Target, bacterial thioredoxin: MKEISDNTFNKEITENNVPVVVDFWAPWCGPCKMITPVMEELDKQYSGKAKFVKVNVDENPTTSQQFRISSIPTIMVFKDGKPVENMVGFRPKSDIEQILNRHI

Starting antibody Fv: VH: QVQLVQSGAEVKKPGSSVKVSCKASGYTRTLYSIEWVRQAPGQGLEWMGIIPPTMDKTDYNQRFKGRVTITADESTSTAYMELSSLRSEDTAVYYCARRSESSGGLFALWGQGTLVTVSS VL: DIVMTQTPLSLSVTPGQPASISCRSSQSFPPSIAAKVIHWYLQKPGQSPQLLIYELSKRASGVPDRFSGSGSGTDFTLKISRVEAEDVGVYYCMQDLQQPFTFGQGTKLEIK

Co-folded model of the target and the binder:
């Protein structure tokens, strides 16, 4: 799963024909680490249907402030460059799948 | 090269407070998350808390029961740890630390440590 | 709190010989979680702690390949294949899944 930054975020969100799923995380966030294997699995499962990327909020304050990320983990889905879903807190795989499938 | 530089050693009386500073050199504006860890003489490491400035949220080890306040000053790239109602068992070296993950993996920076001695 | 228990607390090793340090957690970590939250630090005499092994088995920058980490469930191990004089110090395991983050008690490594 690709790590993106403040400098690359807009490009990664807007230059895709599929929904982009963004995982906002940090190294000190235990629940974020619990969700990581789920996101890696979904990245493989949805290859060609959705793009999965992650943003370290400690290293990318501009992006985190732009989307008002005040709690992590946060998973956002972007379609056509615009946010269409915002999932705050830990979610099981099936919840993420159900929400993402609305946009494929 | 980023370094964490802490304030100097302090001698305090029981019941008083201490405020240890941790200045990050090489940071531009936004502080990264700073953790605080202490080590009593001859003892192991004890995590005290973390300030993640971008989340406007500070987390503390409940063992300290509200005696710890961790703050940051973005304009000076400096984090602070204040410990109040000092007791003799608070005599320790206090460290600030930062962890970050990049394409090269996880790395850690530790301050040099600040000895705080609590004695009457 | 997750308690991390190290054994032995002290270890005296002849140079060139292997060393092994155990760390046991009070709760089990699934394999994919252990690979993200178990770390080892070395504190050399008179120095601040330094990261040695992160994410169970990954060596931090500049750490020699004689250091390795492994484990699963509740049992984690740091191994040094050939101990050198520069390896003296106190080794700590650490978990950062659940706050408060916790360290083992430390294992002091000495040279015979």
């Amino acid at each position: 799963m690709k790590e993106i930054s403040d400098n690359t975020f807009n490009k990664e969100i807007t230059e895709n024909n599929v929904p982009v799923v963004v995982d906002f995380w940090a190294p000190w966030c235990g629940p974020c680490k619990m969700i990581t294997p789920v996101m890696e699995e979904l990245d493989k499962q949805y290859s060609g249907k959705a793009k999965f990327v992650k943003v370290n909020v400690d290293e990318n304050p501009t992006t985190s402030q732009q989307f008002r990320i005040s709690s992590i983990p946060t998973i956002m889905v972007f379609k056509d460059g615009k946010p269409v879903e915002n999932m705050v807190g830990f979610r099981p795989k099936s919840d993420i799948e159900q929400i993402l499938n609305r946009h494929i | 090269q980023v370094q964490l530089v802490q304030s100097g050693a302090e001698v305090k009386k029981p019941g008083s407070s201490v405020k240890v500073s941790c200045k990050a050199s090489g940071y531009t504006r936004t502080l990264y998350s700073i953790e605080w860890v202490r080590q009593a003489p001859g003892q192991g490491l004890e995590w005290m808390g973390i300030i993640p400035p971008t989340m406007d949220k500070t987390d503390y080890n409940q063992r300290f029961k509200g005696r710890v306040t961790i703050t940051a000053d973005e304009s000076t790239s400096t984090a602070y740890m204040e410990l109040s109602s000092l007791r003799s068992e608070d005599t320790a070296v206090y460290y600030c630390a930062r962890r970050s993950e990049s394409s090269g993996g996880l790395f850690a920076l530790w301050g040099q440590g600040t000895l705080v001695t609590v004695s009457s | 709190d997750i308690v991390m228990t190290q054994t032995p607390l002290s270890l005296s090793v002849t140079p060139g010989q292997p060393a092994s340090i155990s760390c046991r957690s009070s709760q089990s970590f699934p394999p994919s979680i252990a690979a993200k939250v178990i770390h080892w630090y070395l504190q050399k005499p008179g120095q601040s702690p330094q990261l040695l092994i992160y994410e169970l088995s990954k060596r931090a920058s500049g750490v020699p390949d004689r250091f390795s980490g492994s484990g699963s469930g509740t049992d984690f191990t740091l191994k040094i294949s050939r101990v050198e004089a520069e390896d003296v110090g106190v080794y700590y395991c650490m978990q950062d899944l659940q706050q408060p983050f916790t360290f083992g008690q430390g294992t002091k490594l000495e040279i015979k």

The site centered on target W28. To one side lay V57, the acidic D58 and E59, and a loop running from I69 to I72; to the other lay a helix bearing G30, K33, M34, T36 and P37.

Antibody residues are labeled heavy or light and numbered sequentially along each chain; unlabeled residues belong to thioredoxin. All structures and mutation effects were computed rather than measured.

## Step 1

Heavy T54V, light L97I and light F101L together were predicted to impair engagement with the target, leaving the starting design as the running best.

Light F101 in CDR-L3 had rested against W28, whereas leucine made no steady contact. Light I97 kept the packing on G30 and M34, and heavy position 54 stayed peripheral. Losing the aromatic contact was the likeliest cost, though it was not tested alone.

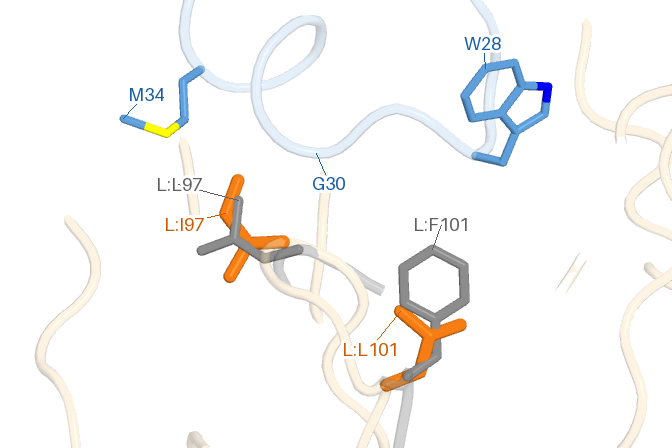
Light L97I and F101L beside target W28, G30 and M34, with old side chains gray, new ones orange and target residues blue. Throughout, dashed lines are the polar contacts of just the one model drawn; the text counts only contacts that most of the models share.

## Step 2

Taken together, heavy T54S and E101D with light L97H and F101N appeared to strongly disfavor predicted binding, and were dropped.

No reliable complex emerged, so only the old contacts offered clues. Heavy E101 had packed against W25, light L97 against G30 and M34, and light F101 against W28. The more polar light-chain replacements may have covered those nonpolar surfaces poorly.

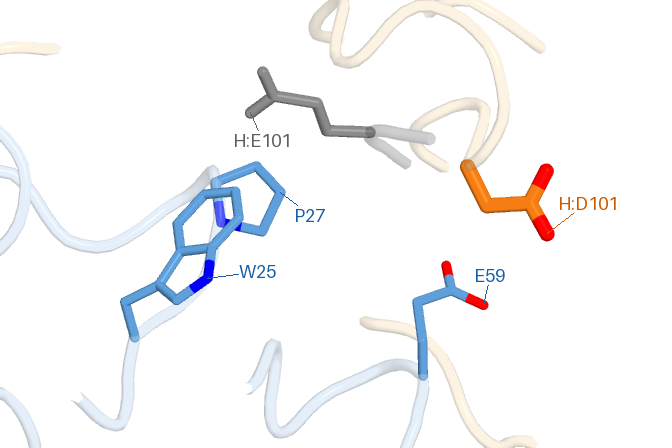
Heavy E101D, overlaid on the earlier pose, with target W25, P27 and E59.

## Step 3

Modeling suggested that heavy Y32A with light D96Y and Q99E greatly hindered recognition, and none was kept.

The antibody could not be placed with confidence. The mutations removed a ring that had lain against D58 and E59, eliminated the salt bridge from light D96 to K33, and put a charge near W28. Any of these could have contributed.

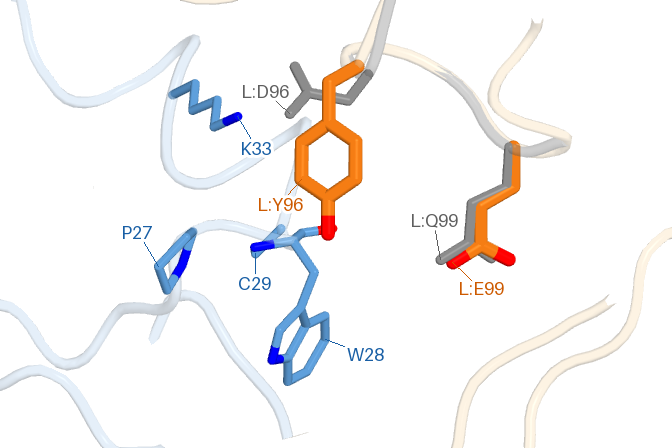
Light D96Y and Q99E, overlaid on the earlier pose, with target P27, W28, C29 and K33.

## Step 4

With heavy S33Y and M55L, engagement was expected to be severely impaired, so the starting design stayed.

Heavy S33 in CDR-H1 had hydrogen-bonded to W28 and D58, while heavy M55 in CDR-H2 had reached W28, V57 and the I69 loop. Leucine preserved hydrophobic character, but tyrosine may have been too large for the serine's place. There was no dependable structure to confirm this.

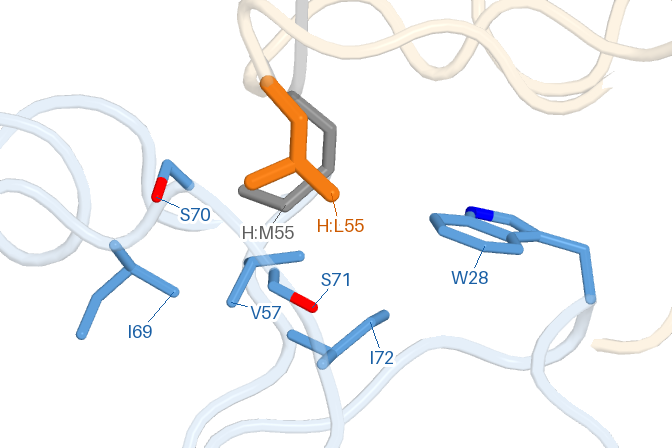
Heavy M55L among target W28, V57 and I69 to I72.

## Step 5

As a group, heavy T30I, P52F and M55I appeared to weigh heavily against predicted binding, and were discarded.

Heavy T30 had only grazed P61, but heavy P52 and M55 had both pressed on W28. The variant's placement was uncertain; a bulky ring and a beta-branched side chain could have crowded the tryptophan.

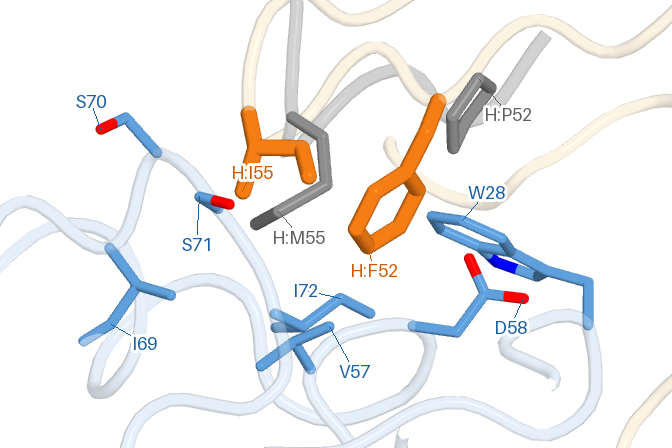
Heavy M55I and P52F near target W28, V57, D58 and I69 to I72.

## Step 6

The model indicated that heavy S33Q, R99N, S100K and E101D sharply hindered recognition, and the running best was unchanged.

Replacing heavy R99 removed a positive charge near K33, which in principle could help. However, the set also altered the serine bonded to W28 and D58 and shortened the side chain lying on W25. Without a credible complex, these effects could not be separated.

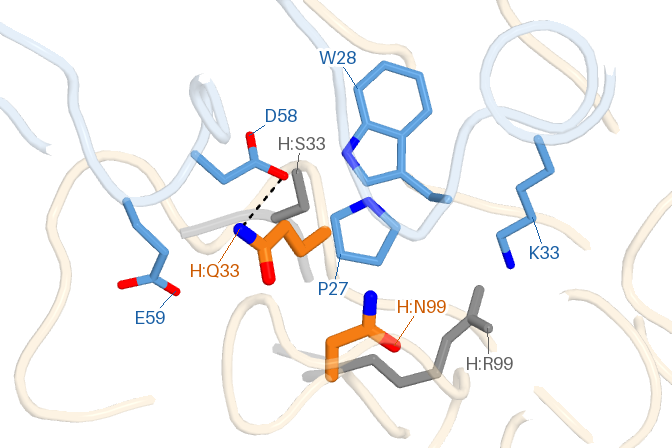
Heavy S33Q and R99N with target P27, W28, K33, D58 and E59.

## Step 7

On taking heavy S33N and R98H, the antibody was predicted to engage far less well, and both were set aside.

The binding geometry was unresolved. Heavy R98 had formed a salt bridge with E59, which a shorter, mostly neutral histidine would struggle to keep. Asparagine can form hydrogen bonds, but perhaps not where the serine had met W28 and D58.

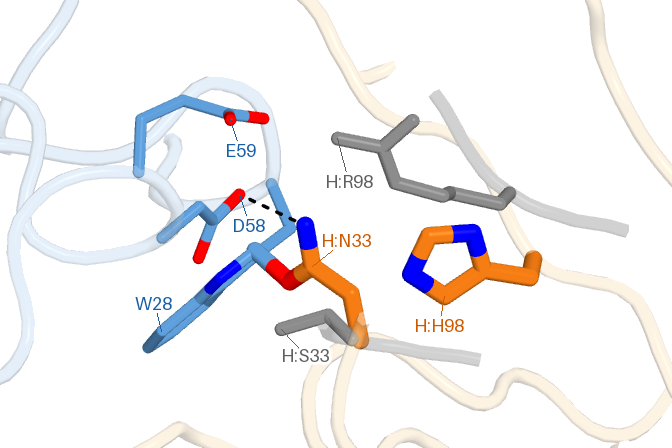
Heavy S33N and R98H beside target W28, D58 and E59.

## Step 8

As a pair, heavy K57R and light S32A appeared to favor predicted binding, and both entered the running best.

Heavy K57 had made no steady contact, whereas arginine brushed W28. Light A32 packed on P37 as serine had, and its methyl group plausibly suited the nonpolar proline ring better. Meanwhile, heavy M55 lost its packing on S71 and I72, so the contacts explained the gain only in part.

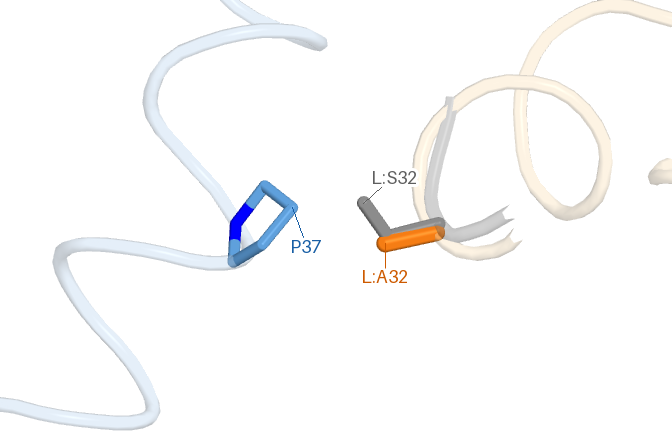
Light S32A next to target P37.

## Step 9

Modeling suggested that heavy Y32G and E101K left recognition about the same, and they were not carried forward.

Glycine gave up the tyrosine's packing on E59 and only skimmed D58. Heavy E101 had been loosely engaged in this running best, and lysine likewise just grazed E3 and E59. A new salt bridge between heavy R29 and target D6 may have offset the lost packing.

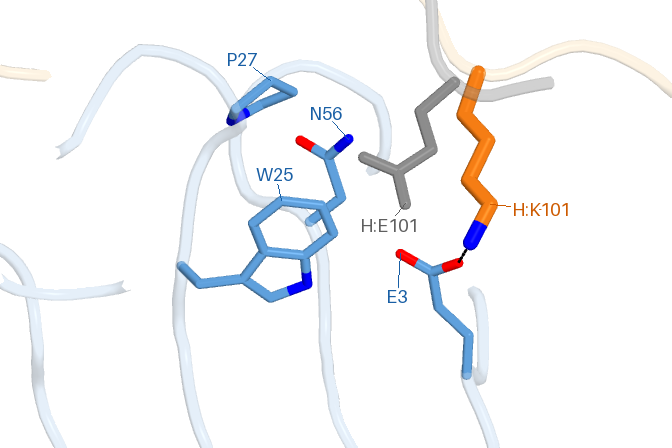
Heavy E101K with target E3, W25, P27 and N56.

## Step 10

With heavy Y32K and light K36L, V37A and F101H, engagement was expected to be enhanced. All four joined the running best.

Heavy K32 kept the packing on E59 and added a salt bridge to it. Light L36 packed on K33 and T36, removing a positive charge beside the target lysine, although a backbone hydrogen bond was lost. Light A37 still met K33, while light H101 barely reached W28.

Elsewhere, heavy S33 gained packing on W28, heavy M55 traded W28 for S71 and I72, and light I33 left M34. Better charge matching was a reasonable explanation, but no mutation was isolated.

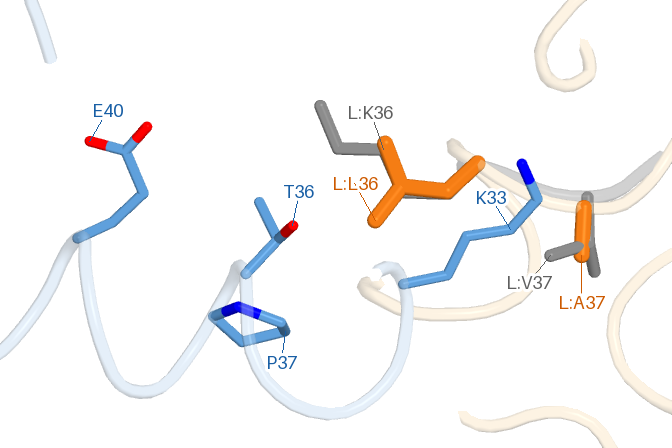
Light K36L and V37A against target K33, T36, P37 and E40.

## Step 11

In combination, heavy S33K, M55Y and D56Q with light L36K appeared to strongly disfavor predicted binding, and were rejected.

No trustworthy arrangement was found. Heavy D56 had hardly touched S70, but larger residues now replaced heavy S33 at W28 and D58 and heavy M55 at the I69 loop, possibly crowding both places. Light L36K also returned a positive charge to the neighborhood of K33.

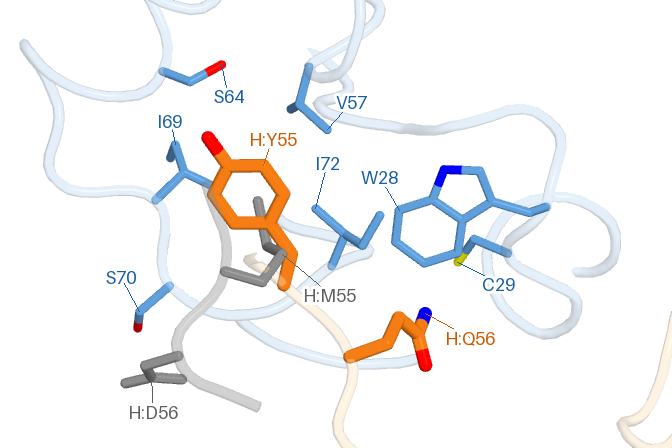
Heavy M55Y and D56Q near target W28, V57, I69, S70 and I72.

## Step 12

The model indicated that heavy T54L and E101L with light I33Y and A37E greatly hindered recognition, so none was retained.

In the running best, heavy E101 packed on W25 and made a hydrogen bond to N56 and a backbone one to E59. Leucine offered no polar side chain there. Light I33Y added bulk at P37, light A37E put an acid beside K33, and heavy T54 had been marginal. With the pose uncertain, the cause remained open.

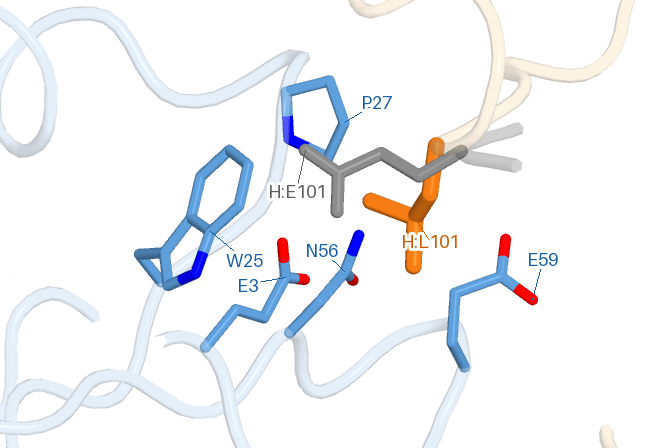
Heavy E101L, overlaid on the earlier pose, with target E3, W25, P27, N56 and E59.

## Step 13

Adding heavy P52A, M55L and G105S was predicted to enhance engagement, and all three passed into the running best.

Heavy A52 stayed against W28. Heavy L55 regained contact with that tryptophan and held V57, I69, S70 and I72, giving up S71. Heavy T54 settled onto P61, while heavy position 105 made no steady contact before or after.

A better-seated CDR-H2 may have accounted for the gain. Heavy M55L had also appeared in step 4, which pointed to heavy S33Y as the likelier problem there, although the backgrounds differed.

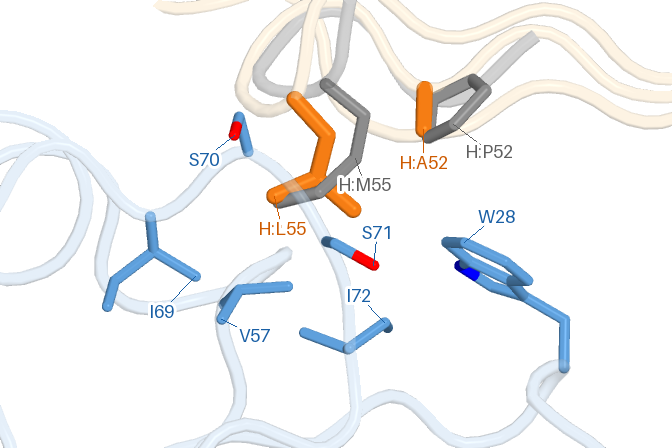
Heavy M55L and P52A among target W28, V57 and I69 to I72.

## Step 14

Taken together, heavy A52W and L55E with light A37W and H39N appeared highly unfavorable for predicted binding, and were dropped.

The complex could not be modeled reliably. Glutamate put a charge where leucine had covered a largely hydrophobic patch, and tryptophans replaced small residues beside W28 and K33. Charge burial and crowding were both plausible costs. Light H39 had made no steady target contact.

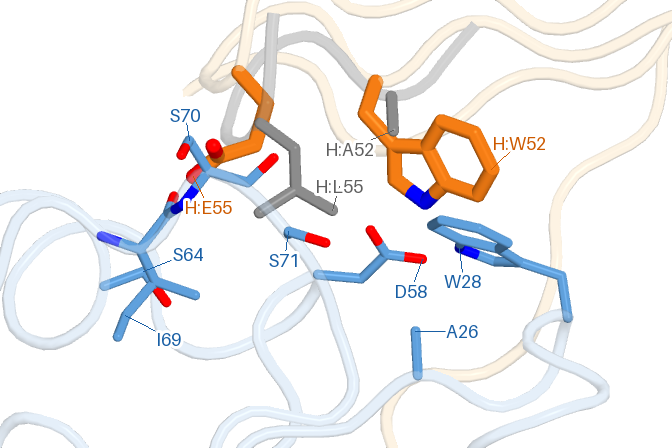
Heavy L55E and A52W, overlaid on the earlier pose, with target W28, D58, S64 and I69 to S71.

## Step 15

Modeling suggested that heavy S100Y and light D96Y hindered recognition, and the running best stood.

Light Y96 packed on P27 and W28 and made a backbone hydrogen bond to K33, but the salt bridge was gone. Heavy Y100 lost the serine's faint contact with E59. Light L97 gained packing on K33, while heavy K32 and S33 lost theirs on E59 and W28, respectively. The new contacts apparently did not repay these losses.

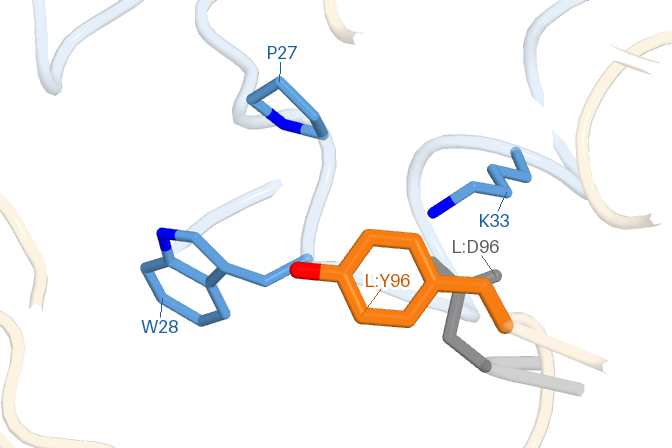
Light D96Y beside target P27, W28 and K33.

## Step 16

With heavy R57W and E101R and light A32M and D96G, engagement was expected to be severely impaired, and none was adopted.

Heavy W57 lay against W28 as arginine had, and light M32 reached T36 as well as P37. Heavy R101, however, lost the hydrogen bonds to N56 and E59 and only grazed W25. Light G96 offered K33 a backbone hydrogen bond in place of the salt bridge. These losses probably outweighed the relief of like-charge contacts at E3 and K33.

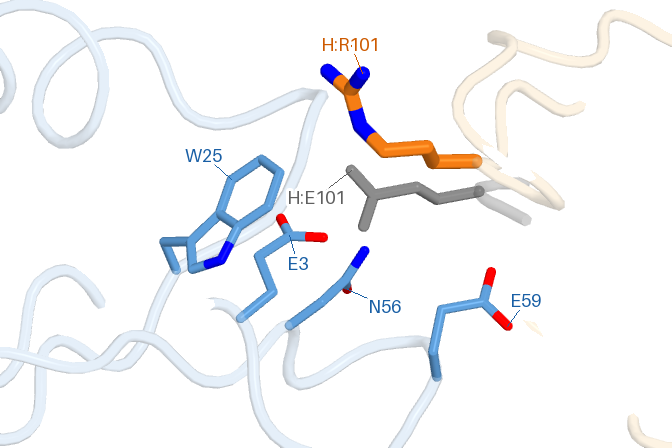
Heavy E101R with target E3, W25, N56 and E59.

## The final design and its interface

The best design overall came from step 13: VH: QVQLVQSGAEVKKPGSSVKVSCKASGYTRTLKSIEWVRQAPGQGLEWMGIIAPTLDRTDYNQRFKGRVTITADESTSTAYMELSSLRSEDTAVYYCARRSESSGSLFALWGQGTLVTVSS VL: DIVMTQTPLSLSVTPGQPASISCRSSQSFPPAIAALAIHWYLQKPGQSPQLLIYELSKRASGVPDRFSGSGSGTDFTLKISRVEAEDVGVYYCMQDLQQPHTFGQGTKLEIK

It carried heavy Y32K, P52A, M55L, K57R and G105S with light S32A, K36L, V37A and F101H. Its predicted binding was far better than that of the start, and its interface was modeled with confidence.

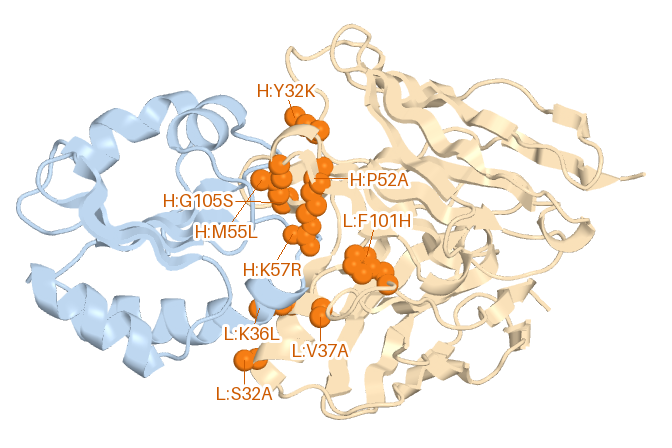
The final complex, with thioredoxin pale blue, the antibody pale orange and side chains that differ from the start as orange spheres.

Because mutations always came in groups, the preferences at single positions remained inferences. The predictions favored surrounding W28 with heavy S33, I50, A52, L55, R57 and R99 and light H101. Within that cluster, they favored a small hydrogen-bonding residue at heavy 33, a compact one at heavy 52, and an aliphatic one at heavy 55 reaching V57 and the I69 loop.

On either side, they favored opposite charges: heavy K32 against E59 and light D96 against K33. Nonpolar light A32, I33, L36 and L97 covered the helix. Heavy E101 supplied hydrogen bonds at N56 and E59, though lysine was tolerated there in one combination.

The predictions argued against enlarging heavy 33 or 52, placing a charge at heavy 55, or giving up the acid at light 96. Every combination that did so fared worse.